Student: What is the target, and where does the binder sit?

Tutor: It is an ImmA/IrrE family metallo-endopeptidase from Corynebacterium. An antibody Fv is modelled against several helices, neighbouring loops and the C-terminal tail. All structures and outcomes here are predictions, with no measured affinities behind them.

Student: The target sequence is: MITNPDLARLAESMGVRLQRHDGGPKGLYFDDTRTISTRRGLTIAEYRSTLAHELAHAHYRDVPCRDPVRHARQERRADRWAARLLLDGVDVAGALQWHNHHRAPAAHDLEVTHHLLDTYLNMARTGLSTT

The starting Fv is: VH: EVQLVQSGAEVKKPGESLKISCKGSGYWFSNDRIGWVRQMPGKGLEWMGIILFSNGKTRYSPSFQGQVTISADKSITTAYLQWSSLKASDTAMYYCARNLGFIILGMQHWGQGTLVTVSS VL: DIVMTQTPLSSPVTLGQPASISCRSSQSVEDEFGEVKFYWLQQRPGQPPRLLIYEASLRASGVPDRFSGSGAGTDFTLKISRVEAEDVGVYYCMQGVGRPITFGGGTKVEIK

Here is the predicted structure of the unmutated complex.
């Protein structure tokens, strides 16, 4: 599994600065300064999933978009990228089997949000999650 | 900084075995992949296959399935490309490349290449 | 297999002038979510390939802004706005949506 130090090293290799903030959204990405800000007080699963999601915006060089359809596409793309980053090569099937296919406890053990696990599983159903 | 360092050039005879290596250095992600690419003299690039370091799972191009073996030792961040019986037509430059399969990180690192010459 | 067809095969260019390289895929290189798995590589003489462009149009780290990629669907273009001596080499397109991963046949850029 990719660790928090691994995510920090990835951000550095991408030229992305990391900072923290209080209140508001879980994560923010500012492309003009290539800076990610994550909210303090997040759980491990929330922090990992949020940071991976914001790194996806850095990868794609995403900027704010006023069109709701285009915005939603950017967010879904970032979720898919983050899900691949955190869960590709991980024994997700084993975690699900151990928990009798209950996704919430499996996501907890995988240290990702339920939402990110769902994103990954939807991609696997469509055949995009492997080599 | 990530680097891929390949083993040195090889001169072999037909029928001999060979195993060449690609060692990653710098920091390494648990879900990193190494792909192998062949470039025959004066020719273009051909994807041979890929290995996922975390579980050793491989995928081969149909053209190379059964012709070579891709393996890895994740404890030393090293991937391998192996022939049981070389042919003269295996004479080529062989490159390894990081994340050649899913280019998730927007970064792709290539080894310096290993020249394999097979002649009688 | 997805066939990648590059034109021209050779592009001799006067130093400081533009170059344009085309790549056509035999089928879409967009995945089912609309993401473009299309890349440009540069191979200088005697060197390994180097990533120039990912997502059809995004420059990789350290790639100068005289390189630009464009295109959608099955038709893609790499442009060098002002060719420099260091740009001599072979350029390959690559698709990452299908398996096997496939490359174009290459375009040799050289100074005339």
């Amino acid at each position: 599994m990719i660790t928090n130090p691994d995510l920090a090293r990835l951000a550095e290799s991408m030229g992305v600065r990391l900072q923290r903030h209080d209140g508001g959204p879980k994560g923010l990405y500012f492309d003009d300064t290539r800076t990610i800000s994550t909210r303090r007080g997040l759980t491990i699963a929330e922090y990992r999933s949020t940071l991976a999601h914001e790194l996806a915006h850095a990868h794609y060089r995403d900027v704010p978009c006023r069109d709701p359809v285009r915005h939603a596409r950017q967010e879904r793309r970032a979720d898919r990228w983050a899900a691949r980053l955190l869960l590709d090569g991980v024994d997700v099937a084993g975690a699900l089997q151990w928990h009798n296919h209950h996704r919430a406890p499996a996501a907890h053990d995988l240290e990702v949000t339920h939402h990110l696990l769902d994103t990954y599983l939807n991609m696997a159903r469509t055949g995009l999650s492997t080599t | 900084e990530v680097q891929l360092v390949q083993s040195g050039a090889e001169v072999k005879k037909p029928g001999e075995s060979l195993k060449i290596s690609c060692k990653g250095s710098g920091y390494w992600f648990s879900n990193d992949r190494i792909g192998w690419v062949r470039q025959m003299p004066g020719k273009g690039l051909e994807w041979m296959g890929i290995i996922l370091f975390s579980n050793g799972k491989t995928r081969y191009s149909p053209s190379f399935q059964g012709q070579v073996t891709i393996s890895a030792d994740k404890s030393i961040t090293t991937a391998y490309l192996q022939w049981s019986s070389l042919k003269a037509s295996d004479t080529a430059m062989y490159y390894c490349a990081r994340n050649l399969g899913f280019i998730i990180l927007g970064m792709q690192h290539w080894g310096q290449g290993t020249l394999v010459t097979v002649s009688s | 297999d997805i066939v990648m067809t590059q034109t021209p095969l050779s592009s001799p260019v006067t130093l400081g002038q533009p170059a344009s390289i085309s790549c056509r895929s035999s089928q879409s290189v967009e995945d089912e979510f609309g993401e473009v798995k299309f890349y440009w590589l540069q191979q200088r003489p005697g060197q390994p390939p180097r990533l120039l462009i990912y997502e059809a149009s995004l420059r990789a780290s350290g790639v100068p802004d005289r390189f630009s990629g464009s295109g959608a669907g099955t038709d893609f273009t790499l442009k060098i706005s002002r060719v420099e001596a260091e740009d001599v080499g072979v350029y390959y397109c690559m698709q990452g949506v299908g398996r096997p991963i496939t490359f174009g046949g290459g375009t040799k850029v050289e100074i005339k």

Tutor: Numbering is sequential along each chain. Binder residues carry VH or VL; unprefixed residues are the target's.

Student: What do VH N31L and VL E32D do?

Tutor: The design underperforms the start in silico. VH L31 still touches I2 but cannot make asparagine's hydrogen bond to the L85 backbone, and the shorter VL D32 loses T126 and L128. The pose shifts, breaking VH R33's salt bridge to D88. The start remains the baseline, our running best.

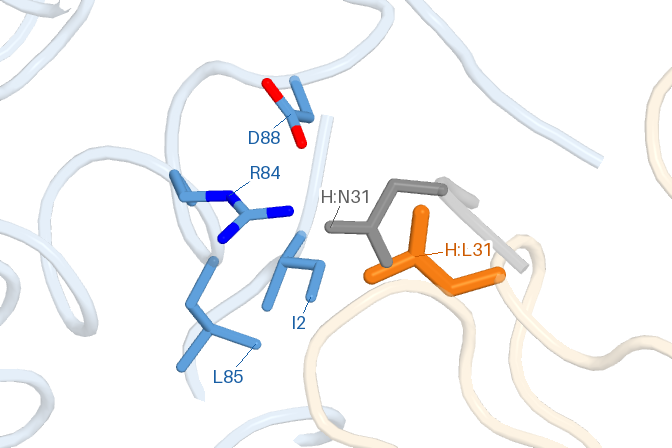
VH N31L near I2 and L85, with the old side chain gray, the new orange and target residues blue. Throughout, dashed lines are the polar contacts of just the one model drawn; the text goes by what most predictions agree on, which may be fewer bonds.

Student: And VL Y54N with VL E55L?

Tutor: It underperforms badly in silico. In the baseline, VL Y54 rests against H59 and hydrogen-bonds its backbone, while VL E55 touches Y60. The variant cannot be placed reliably, so blaming those contacts is only an inference.

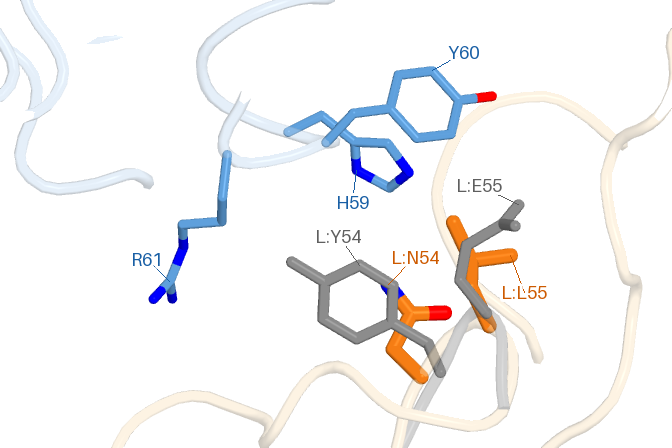
VL Y54N and VL E55L on the earlier pose, near H59 and Y60.

Student: How about VH F102G and VL E32R?

Tutor: This pair outperforms in silico and becomes the baseline. VL R32 keeps the T126 hydrogen bond, adds one to its backbone and trades L128 for G127. VH G102 drops a ring that only grazed R84 and D88. Either mutation could be responsible.

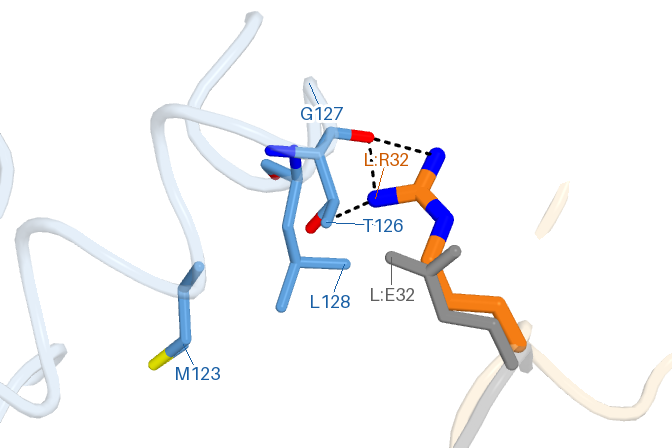
VL E32R beside T126, G127 and L128.

Student: VH F29T with VH I50L?

Tutor: In silico, it underperforms. VH T29 keeps I2 and D6 but no longer reaches L10, while VH L50 still meets T131. Elsewhere VH I104 loses W81, so reduced hydrophobic packing may contribute.

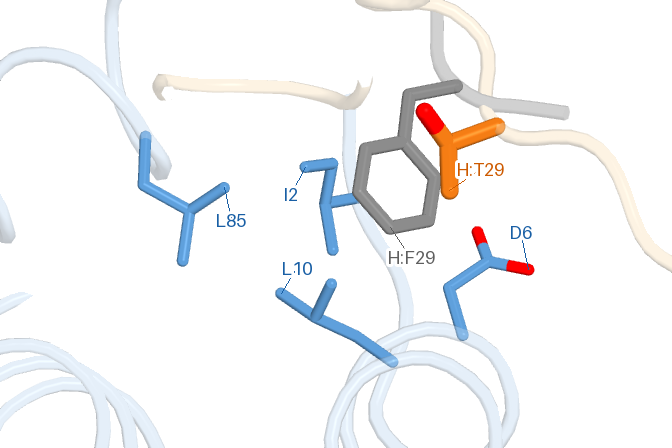
VH F29T beside I2, D6 and L10.

Student: What about VH F29L, VH R33Y, VH I104V and VL R32I?

Tutor: They roughly tie in silico, so the baseline stays. VH L29 loses L10, VH V104 loses R84, and nonpolar VL I32 gives up hydrogen bonding to T126. VH Y33 exchanges the D88 salt bridge for a T130 backbone hydrogen bond and T131 packing, which may compensate.

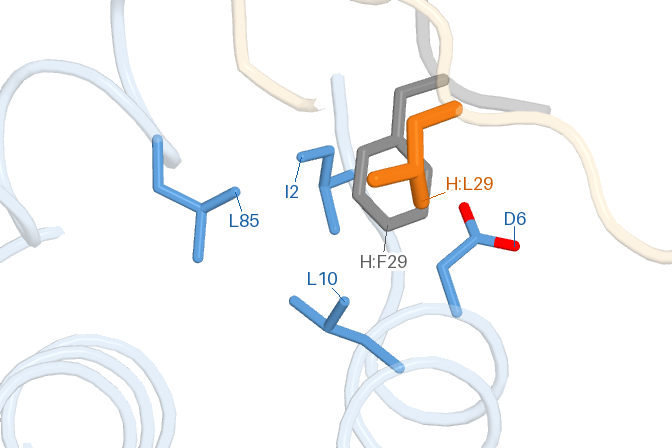
VH F29L near I2, D6 and L10.

Student: VH N31W and VL R99S?

Tutor: That design underperforms heavily in silico, with no dependable pose. VH N31 hydrogen-bonds the L85 and D88 backbones, and VL R99 that of T131. Tryptophan may be too bulky for the first role, or serine too short for the second.

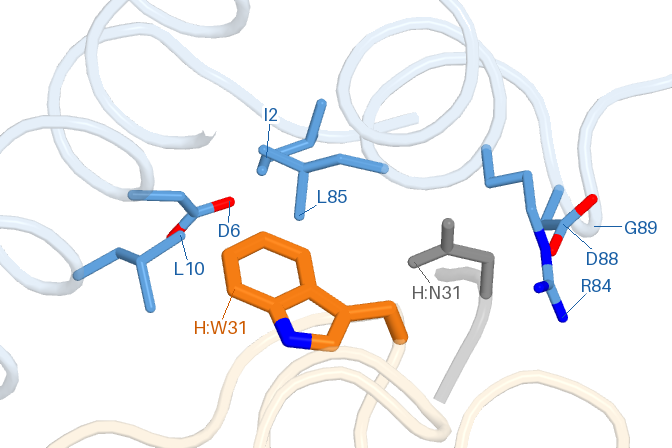
VH N31W near I2, L85 and D88.

Student: What about VH Y27F, VH S54A, VL E35D and VL E55H?

Tutor: Together they outperform in silico, and all carry forward. VH F27 loses the hydroxyl's bond to S13 but still lies along R9, L10 and S13. VH A54 touches G89 instead of hydrogen-bonding it. VL D35 gives up R77 and the R80 salt bridge, keeping its Y60 hydrogen bond and adding packing there. VL H55 keeps Y60 and gains packing and a hydrogen bond with H59. A closer fit around H59 and Y60 may outweigh the losses.

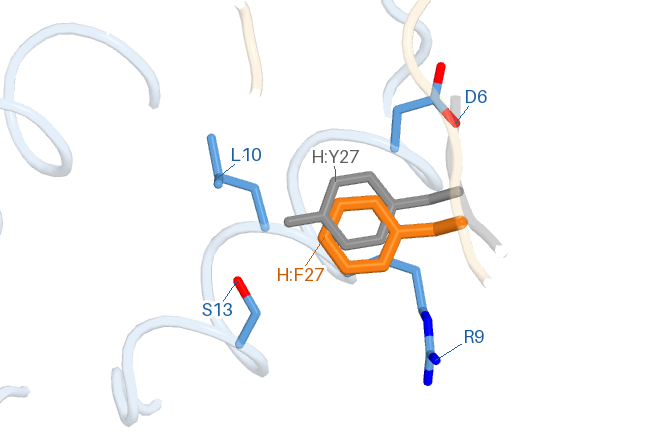
VH Y27F beside R9, L10 and S13.

Student: VH I103N with VL D35N?

Tutor: It underperforms by a wide margin in silico. VH I103 lies against W81 and R84, whereas polar asparagine finds no stable partner. VL N35 keeps the Y60 hydrogen bond without the packing, and the pose moves. Losing hydrophobic surface or negative charge could explain it.

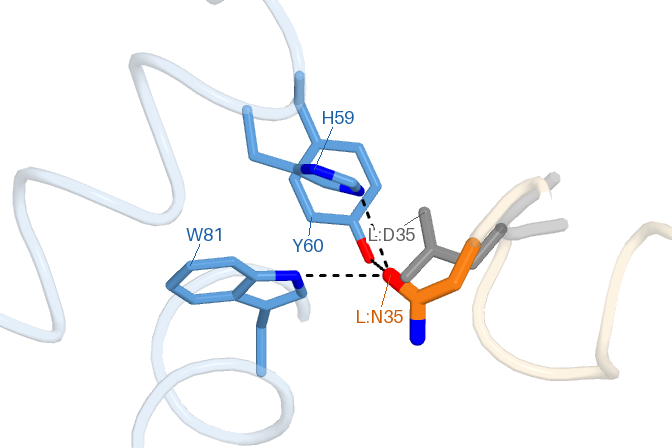
VL D35N near Y60, with the old binder on the new pose.

Student: And VH F27Y with VL R59L?

Tutor: The result is about level in silico, and neither is kept. VH Y27 regains the S13 hydrogen bond but loses L10, while VL L59 loses a backbone hydrogen bond to R61. Either ring seems acceptable at VH 27.

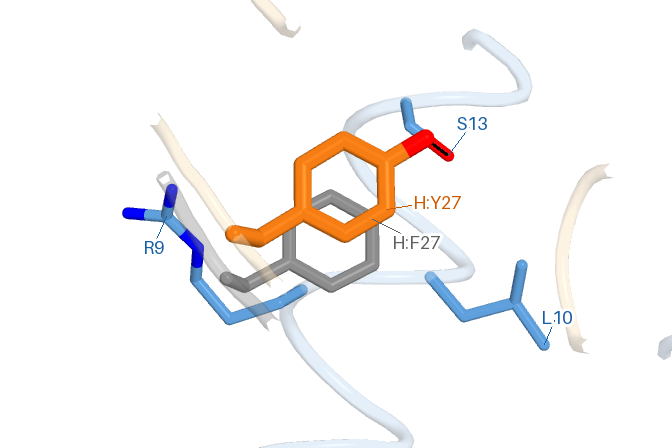
VH F27Y beside R9, L10 and S13.

Student: VH I50E and VH I104V?

Tutor: In silico this strongly underperforms. VH V104 engages H59, W81 and R84 where isoleucine only brushed H59, but VH E50 loses T131, and VH R33 lets go of D88 and T130. Since the valine appeared earlier in a tie, glutamate is the likelier cause, perhaps by competing for VH R33.

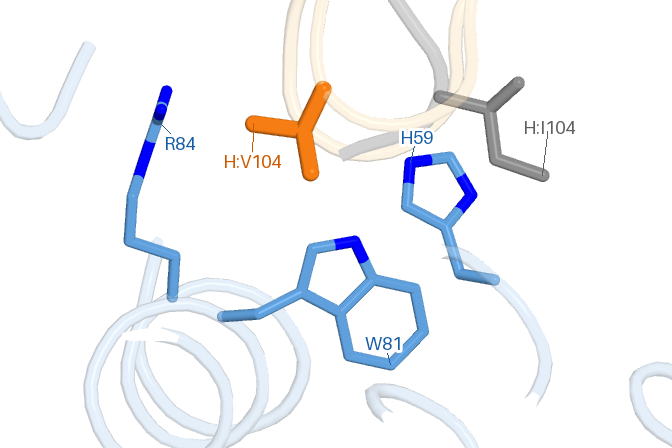
VH I104V near H59, W81 and R84.

Student: How do VH W28N and VL R32H fare?

Tutor: They underperform severely in silico, leaving the placement uncertain. VH W28 only skims D6, while VL R32 hydrogen-bonds M123, T126 and G127. Histidine may lack the reach, or tryptophan may support its own loop; the contacts cannot decide.

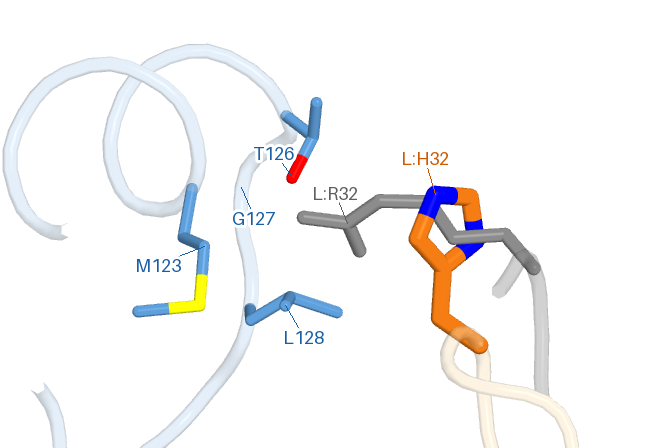
VL R32H near M123, T126 and G127.

Student: VL R32Q with VL D35T?

Tutor: This design greatly underperforms in silico and has no trustworthy pose. The mutations put VL R32's hydrogen bonds around T126 and VL D35's hold on Y60 at risk together, so this design alone cannot separate them.

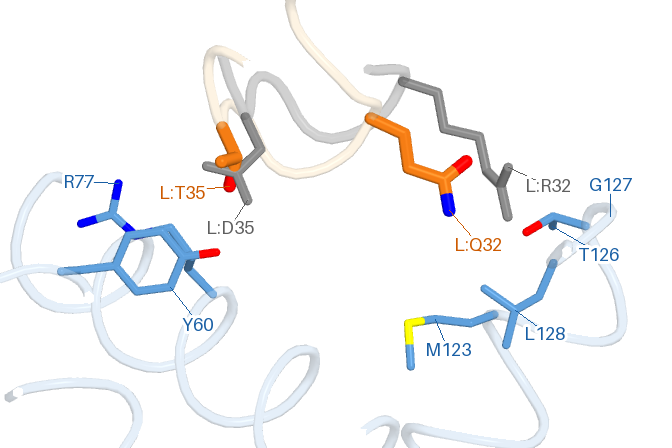
VL R32Q and VL D35T on the earlier pose, near T126 and Y60.

Student: VH N31F and VL D35Y?

Tutor: They underperform sharply in silico, and no clear arrangement emerges. Both put large rings where small polar side chains hydrogen-bond the target, at the L85 backbone and Y60 respectively. Crowding is plausible at either.

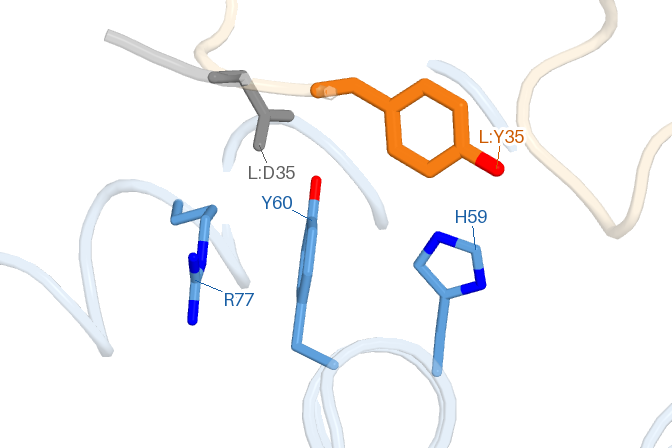
VL D35Y near H59, Y60 and R77.

Student: What about VH K57H with VL R32Q?

Tutor: It about matches the baseline in silico and is not adopted. VH H57 nearly loses T131. VL Q32 keeps the T126 side-chain hydrogen bond but not the backbone ones, and VL D35 switches from Y60 to a salt bridge with R80. Glutamine seems tolerated, casting suspicion on its earlier partner, VL D35T.

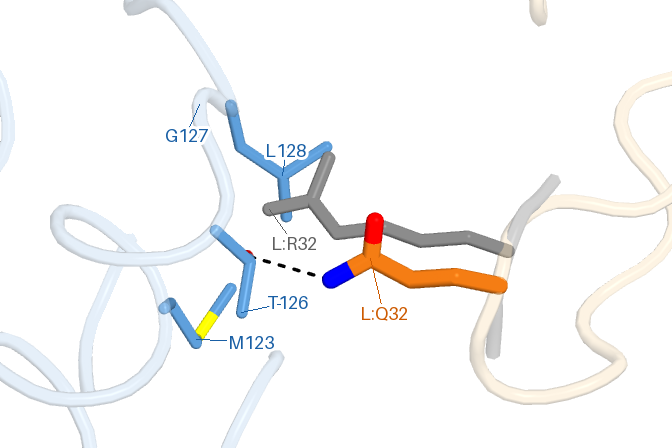
VL R32Q beside M123, T126 and G127.

Student: VH F29L and VL R32E?

Tutor: This design outperforms in silico and takes over as baseline. VH L29 keeps D6 but loses I2 and L10. VL E32 leaves the tail, its backbone hydrogen-bonding R73, while VL F33 gains R76 and R77. An acidic loop may suit that arginine-rich helix, though neither mutation is isolated.

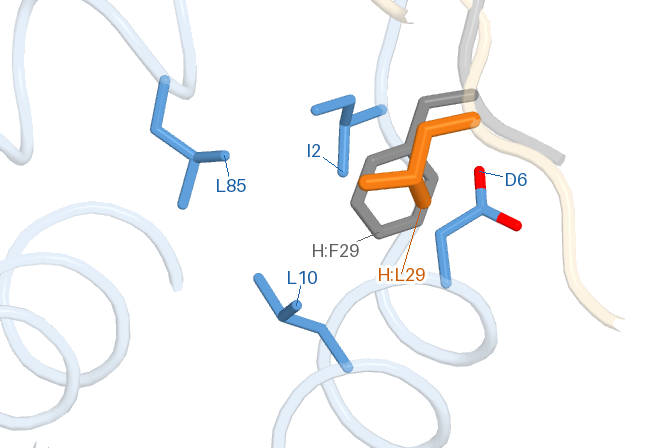
VH F29L near I2, D6 and L10.

Student: And VH A54T, VH N55Y, VH I104Q and VL R99N?

Tutor: In silico the combination underperforms markedly. VH T54 loses G89 as VH Y55 settles against it, and VH Q104 adds a hydrogen bond to R84. But VL N99 loses T131, and in the shifted pose VH R33, VH I50 and VH R59 lose tail contacts too, which may outweigh that gain.

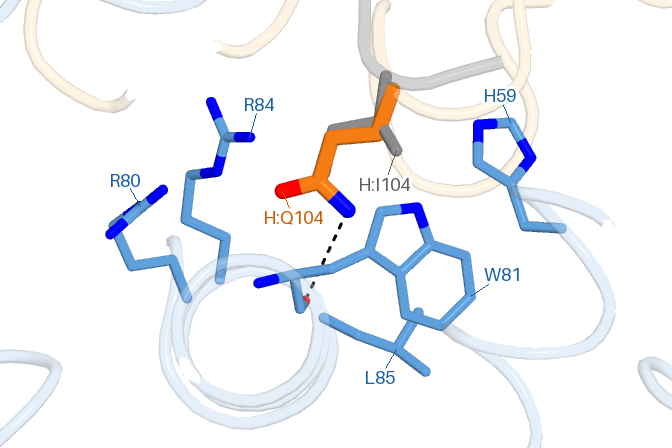
VH I104Q beside H59, W81 and R84.

Student: Which design is best overall?

Tutor: The one carrying VH Y27F, VH F29L, VH S54A, VH F102G, VL E35D and VL E55H, with VL 32 back at glutamate. It far outperforms the start in silico, with a confidently predicted interface.

Its sequence is: VH: EVQLVQSGAEVKKPGESLKISCKGSGFWLSNDRIGWVRQMPGKGLEWMGIILFANGKTRYSPSFQGQVTISADKSITTAYLQWSSLKASDTAMYYCARNLGGIILGMQHWGQGTLVTVSS VL: DIVMTQTPLSSPVTLGQPASISCRSSQSVEDEFGDVKFYWLQQRPGQPPRLLIYHASLRASGVPDRFSGSGAGTDFTLKISRVEAEDVGVYYCMQGVGRPITFGGGTKVEIK

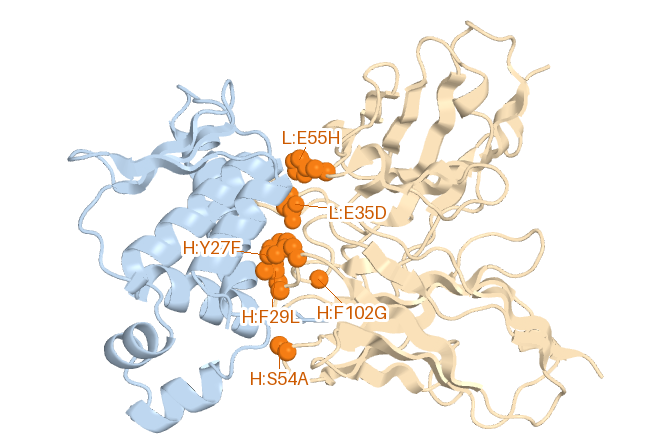
The final complex, target pale blue and binder pale orange, with side chains changed from the start as orange spheres.

Student: So what does this target want from a binder?

Tutor: The predictions favor an aromatic VH 27 along R9 and S13, a small polar VH N31 at the L85 backbone, and hydrophobic VH 103 and VH 104 near W81. VH R33 pairs with D88, while VH I50, VH R59 and VL R99 hold the tail. VL Y54 and VL H55 cover H59 and Y60, with aromatic VL F33 and acidic VL D35 beside the arginine-rich helix. VL 32 accepts several chemistries.

They disfavor large hydrophobic residues at VH 31, an acid at VH 50, neutral residues at VL 35 and short side chains at VL 99. Each of these is an inference, because those mutations always come with others.